# Mutations in a minibinder against an HTH marR-type domain-containing protein

The target is an HTH marR-type domain-containing protein from Actinomycetes.

Target sequence: MTNPTETELDFVDEVAVFFADEGMPLISGRVIGWLLISDPPEQSAADLARVLEVSRSSISSSAKLLTPSGLVESVRKRGQRQEYLRIGADGWSRMLANRYAKTTAFRQIVERGLSVLGESSTGRRDRLENVAELYAFLEVELPAMWDRWGQWQASRRP

Starting binder sequence: MSKLFRAVKKKLKIFYRLIKYIRKEGDLELLKKARRKLRKWYFAAKKELEKKGDPESKEILEYLKKNYDKLNKLIDKVFEEFEEKEKQ

Co-folded model of the target and the binder:
Amino acid sequence: MTNPTETELDFVDEVAVFFADEGMPLISGRVIGWLLISDPPEQSAADLARVLEVSRSSISSSAKLLTPSGLVESVRKRGQRQEYLRIGADGWSRMLANRYAKTTAFRQIVERGLSVLGESSTGRRDRLENVAELYAFLEVELPAMWDRWGQWQASRRP
Amino acid sequence: MSKLFRAVKKKLKIFYRLIKYIRKEGDLELLKKARRKLRKWYFAAKKELEKKGDPESKEILEYLKKNYDKLNKLIDKVFEEFEEKEKQ
């Protein structure tokens, strides 16, 4: 287990402020930043707390934020009781795909809104119809995009 | 603009953004760490720029000193804000 260099911590901070622009707490972005470059790739809560100089409870809170998206995963090594965090093998793809899933759910809410307004509403439907049109397009295009990404990855194997 | 000047500007920009988000989150301990990290980096960068001594390094040093002062004033203000919130 090695201590991070100053240059590595600079990278971690850069990642953290990038995700803070996206609304993420700084601590969670710093966890992502370290996990992207750590050796070994998996890190315990103790490792992360030491490297990032924060409490283990802060790391636990970050893990709860990061694991549902699929970006970060919790793993247990064979023969060990301690759990580790790492960037999932397809973590970035899964995180983005989860955002697509929420987009699909919102389209269904939009459709219920159109049902509430009925067909004779005088212009009140326009904003919902615009959203519905965009989401219908995304519902077709996002799966196709993810299929193309998968094909791209398979073709670039070393 | 030289690669060195761009690196100094980039590092300072990251510090400004870091303090911005620390201020929003109200994280006193992280603010203390940011001040120490800024000080450590500043004096290392200052030492290297003074050692080089060429006209561009002097220009970079002036820019560095000005922004170091600005960042410290900002950090002081954020400390004051955190103290005022604790009194309430």

All structures and outcomes here are computed predictions, and none has been checked by experiment.

## Arginine 17 to tyrosine and glutamate 25 to arginine

The first design changes arginine 17 to tyrosine and glutamate 25 to arginine in the binder's first helix, and predicted affinity falls sharply. In the starting binder, which serves as the template, Arg17 forms a salt bridge with target Asp21. It also lies against target Val17 and hydrogen-bonds to its backbone, as binder Glu25 does with target Leu26. The mutant cannot be placed reliably on the target, and neither mutation can be blamed alone.

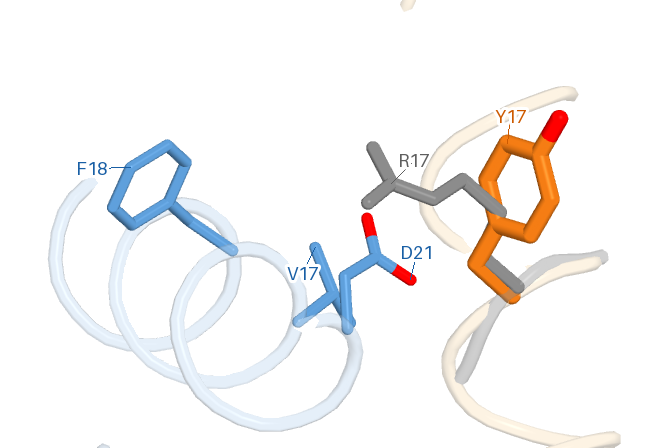
Arginine 17 to tyrosine, overlaid on the template's pose, with the old side chain in gray, the new in orange, and target Val17, Phe18 and Asp21 in blue. Only one of the repeated predictions is pictured each time, with dashes for its possible hydrogen bonds; only those that persist from model to model count as bonds in the text.

## Leucine 18 to tyrosine and glutamate 25 to glutamine

Changing leucine 18 to tyrosine and glutamate 25 to glutamine is predicted to be strongly deleterious. The template's Leu18 makes hydrophobic contact with target Val17 and Leu26. A bulky phenol may fit poorly there, or glutamine may be a poorer partner for the target backbone, but the model finds no dependable arrangement to inspect.

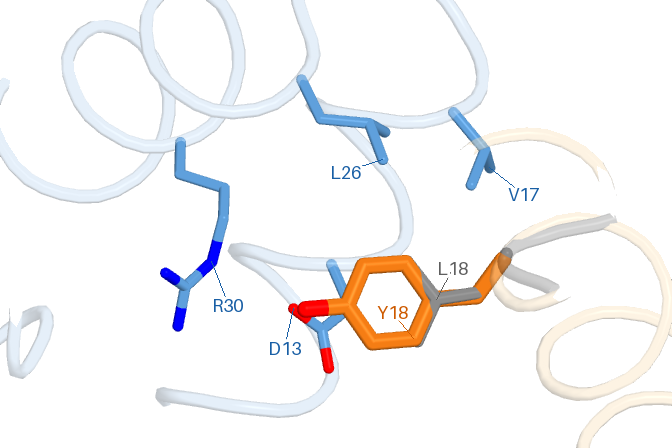
Leucine 18 to tyrosine, overlaid on the template's pose beside target Asp13, Val17, Leu26 and Arg30.

## Lysine 37 to alanine

With lysine 37 changed to alanine in its second helix, the binder is much less likely to bind, by the model. Lys37 forms salt bridges with target Asp10 and Asp13, which a methyl group cannot replace. Although the mutant's placement is uncertain, the result suggests that a positive charge here anchors the binder to this acidic helix.

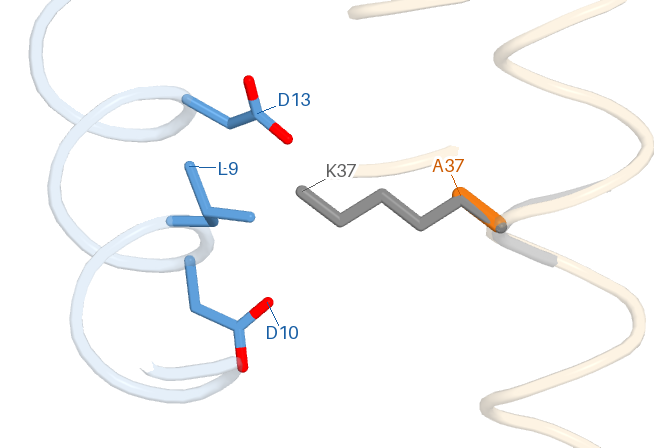
Lysine 37 to alanine, overlaid on the template's pose beside target Leu9, Asp10 and Asp13.

## Lysine 33 to leucine

Mutating lysine 33 to leucine, also in the second helix, raises predicted affinity. The lysine rests against target Glu53 and hydrogen-bonds to its backbone, whereas leucine keeps only the packing. Elsewhere, binder Leu18 gains contact with target Asp13, and binder Leu30 with target Ile27. Binder Lys37 loses its bridge to target Asp10 and sits near the like charge of target Arg30. The added packing plausibly outweighs these polar costs, and this design becomes the template.

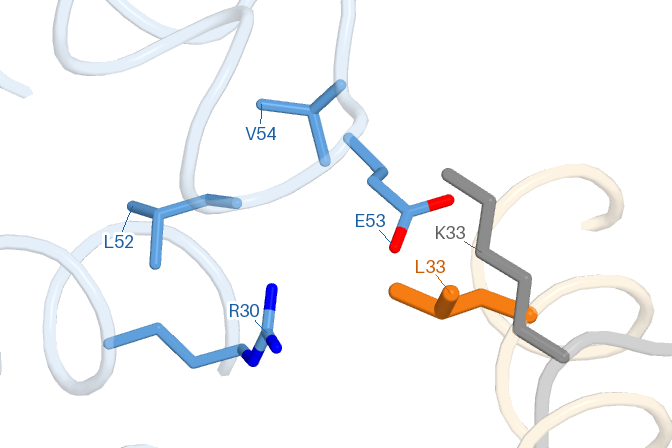
Lysine 33 to leucine, with target Arg30, Leu52, Glu53 and Val54.

## Tyrosine 21 to histidine and lysine 40 to arginine

The design combining tyrosine 21 to histidine with lysine 40 to arginine comes out ahead in the prediction. In the first helix, the smaller histidine ring preserves tyrosine's contacts with target Ala20, Asp21 and Leu26, including the hydrogen bond to Asp21. In the second, position 40 switches its salt bridge from target Glu6 to Glu53. That switch may help secure the target loop, though the two contributions cannot be separated. Both mutations are carried forward.

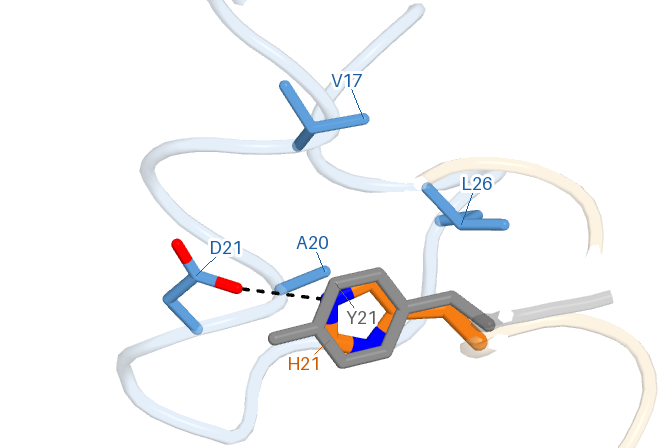
Tyrosine 21 to histidine, with target Val17, Ala20, Asp21 and Leu26.

## Leucine 33 to serine

Predicted affinity falls when leucine 33 is changed to serine. Leucine lies against target Glu53, but the short serine makes no lasting contact. The bridge from binder Arg40 to Glu53 also disappears, as does the contact of binder Leu18 with target Asp13. Nonpolar bulk here seems to support the wider interface, and Leu33 stays.

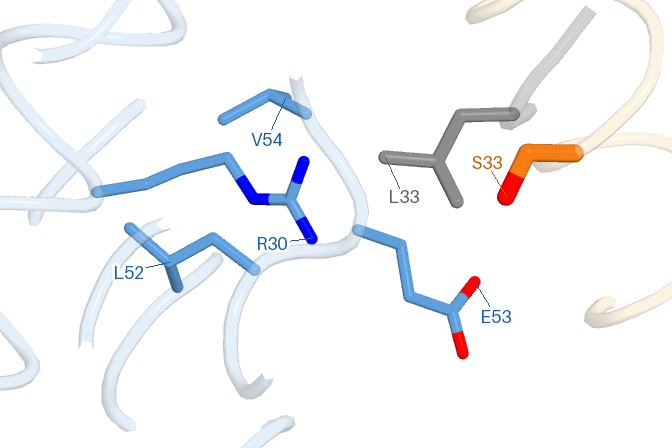
Leucine 33 to serine, with target Arg30, Leu52, Glu53 and Val54.

## Leucine 18 to methionine

The mutation of leucine 18 to methionine is predicted to be beneficial. Methionine meets the same target residues as leucine, namely Asp13, Val17 and Leu26, while binder His21 loses contact with Leu26. These contacts do not explain the gain, although a flexible, unbranched chain may follow the surface more closely. Met18 joins the template.

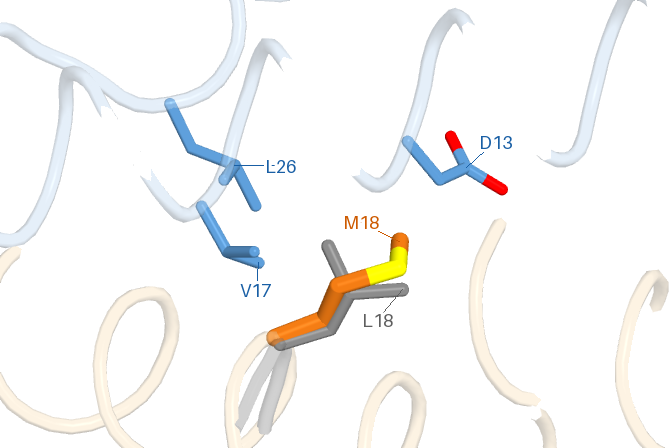
Leucine 18 to methionine, with target Asp13, Val17 and Leu26.

## Arginine 17 to lysine and lysine 37 to arginine

Together, arginine 17 to lysine and lysine 37 to arginine leave predicted affinity about level. Binder Lys17 still touches target Val17 but lacks the bridge to Asp21, while binder Arg37 keeps the bridge to target Asp13. Binder Lys11 and Ile14 stop packing against target Asp10 and Asp13, respectively, and binder Arg36 loses its bridge to target Glu53. Why these losses cost so little is unclear. The template is unchanged.

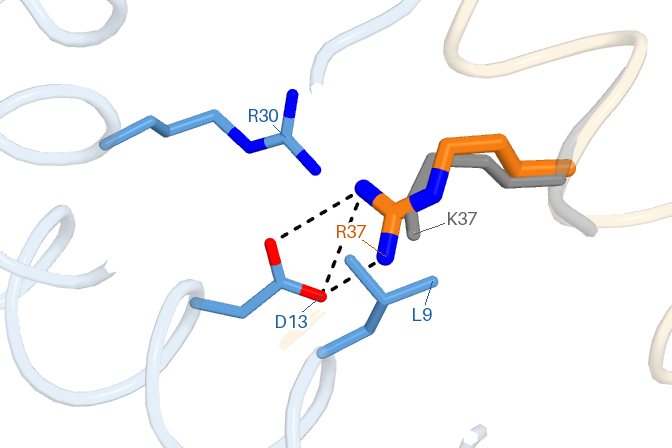
Lysine 37 to arginine, with target Leu9, Asp13 and Arg30.

## Lysine 10 to histidine

Changing lysine 10 to histidine in the first helix is predicted to be neutral. A salt bridge with target Glu14 gives way to a hydrogen bond with the same residue, suggesting that a polar partner suffices here. The template keeps lysine.

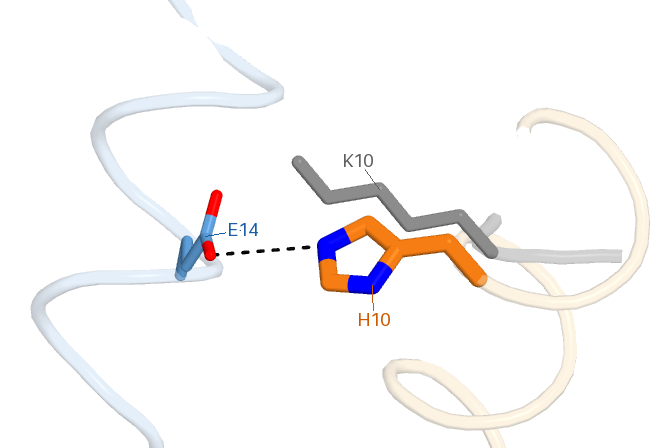
Lysine 10 to histidine, with target Glu14.

## Lysine 37 to arginine

On its own, lysine 37 to arginine comes out even with the template in the prediction. Either side chain pairs with target Asp13 while lying near target Arg30, so the balance of attraction and repulsion is probably similar. A new bridge from binder Lys11 to target Glu6 brings no evident advantage, and the mutation is not kept.

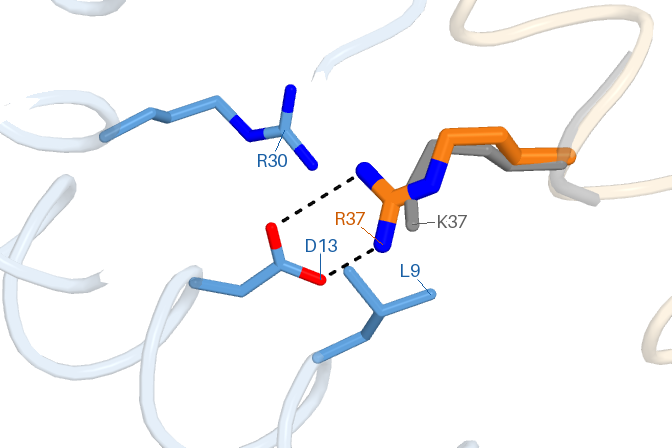
Lysine 37 to arginine, beside target Leu9, Asp13 and Arg30.

## Lysine 37 to arginine and tryptophan 41 to tyrosine

A design pairing lysine 37 to arginine with tryptophan 41 to tyrosine is about as likely to bind as the template, by the model. Binder Arg37 again bridges to target Asp13, and neither ring at position 41, in the second helix, engages the target consistently. Binder Ile14 loses contact with Asp13 at no apparent cost. Neither mutation is retained.

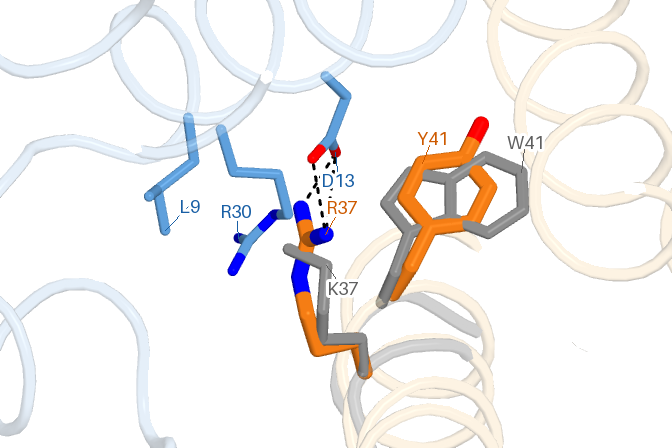
Lysine 37 to arginine and tryptophan 41 to tyrosine, with target Leu9, Asp13 and Arg30.

## Glutamate 25 to tyrosine

Mutating glutamate 25 to tyrosine puts the design behind in the prediction. Binder Glu25 sits against target Pro25 and hydrogen-bonds to the backbone of Leu26. Tyrosine trades both interactions for a backbone hydrogen bond to target Gly23. A carboxylate, which readily accepts bonds from backbone amides, appears better suited to this junction of loop and helix, and Glu25 remains.

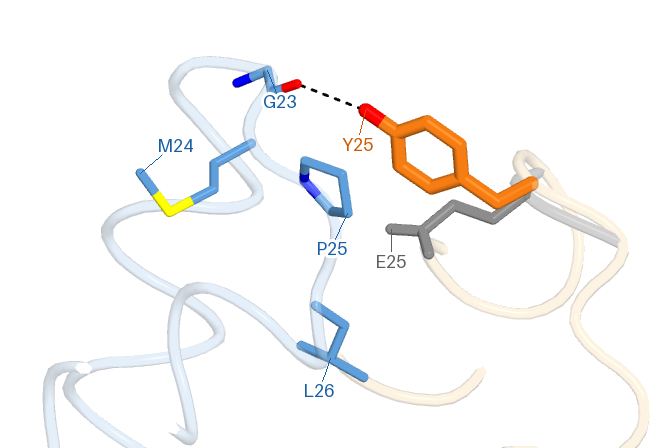
Glutamate 25 to tyrosine, with target Gly23, Met24, Pro25 and Leu26.

## Tryptophan 41 to tyrosine

Predicted affinity is essentially unchanged by tryptophan 41 to tyrosine alone. Neither residue holds a persistent contact with the target, which probably accounts for the tolerance. The template keeps tryptophan.

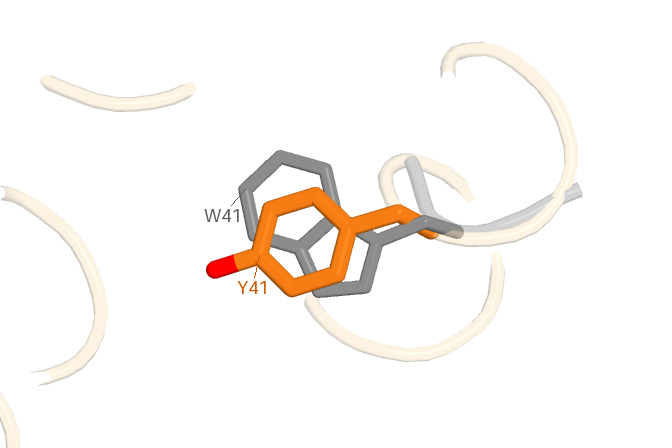
Tryptophan 41 to tyrosine, with no target residue near enough to draw.

## Leucine 30 to methionine

In the second helix, leucine 30 to methionine is predicted to be neutral. Both side chains cover target Leu26 and Ile27, so this hydrophobic patch seems to accept either shape. Leucine is retained.

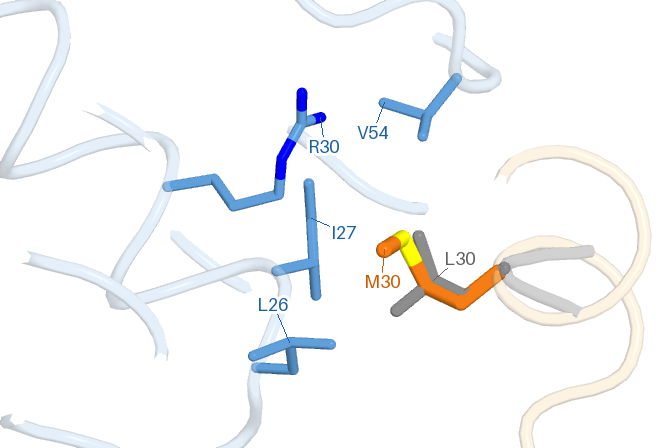
Leucine 30 to methionine, with target Leu26, Ile27, Arg30 and Val54.

## Arginine 17 to tyrosine and leucine 33 to arginine

When arginine 17 is changed to tyrosine and leucine 33 to arginine, predicted affinity falls steeply. Binder Tyr17 touches target Val17 but cannot form the salt bridge with Asp21. Binder Arg33 lies against target Glu53 and bonds to its backbone, much as the original lysine does. Meanwhile, binder Glu29 loses its packing against target Val54 and its hydrogen bonds to the Ser55 backbone and Ser58. These losses may explain the fall, but each mutation's share is unresolved, and neither is kept.

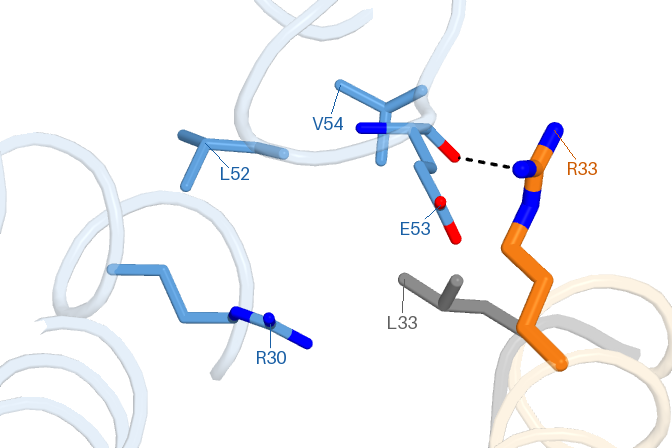
Leucine 33 to arginine, with target Arg30, Leu52, Glu53 and Val54.

## The final design and what the predictions favor

The best design carries leucine 18 to methionine, tyrosine 21 to histidine, lysine 33 to leucine and lysine 40 to arginine. It comes out far ahead of the starting binder in the prediction, with a confidently modelled interface.

Final sequence: MSKLFRAVKKKLKIFYRMIKHIRKEGDLELLKLARRKLRRWYFAAKKELEKKGDPESKEILEYLKKNYDKLNKLIDKVFEEFEEKEKQ

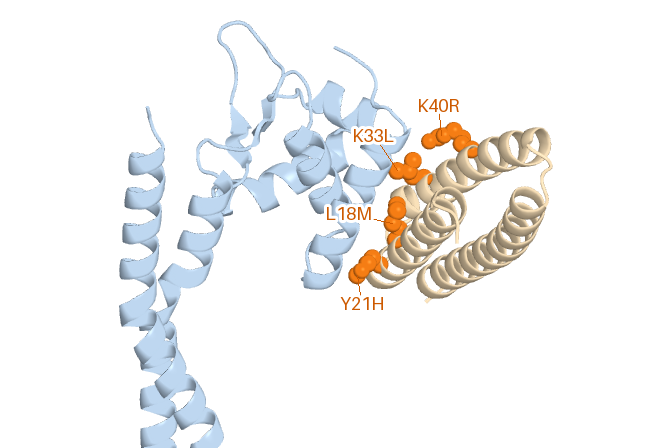
The final complex, with the target in pale blue, the binder in pale orange and the mutated side chains as orange spheres.

The predictions favor a binder that covers the target's Val17, Leu26 and Ile27 with medium-sized hydrophobic side chains: methionine at position 18, and leucine or methionine at 30. Position 33 does better with leucine than with lysine or serine.

Around this patch, the acidic target favors positive or polar partners. Binder position 37 calls for lysine or arginine opposite target Asp13, while position 10 accepts lysine or histidine. Binder Arg17 and His21 engage target Asp21, and binder Arg36 and Arg40 engage target Glu53, although His21 and Arg40 are supported only as a pair. Binder Glu25 and Glu29 supply hydrogen bonds at or beside the target's loops.

The predictions argue against alanine at 37, serine at 33 and tyrosine at 25. Tyrosine at 17 or 18, arginine or glutamine at 25, and arginine at 33 also warrant caution, though each appears only alongside a second mutation.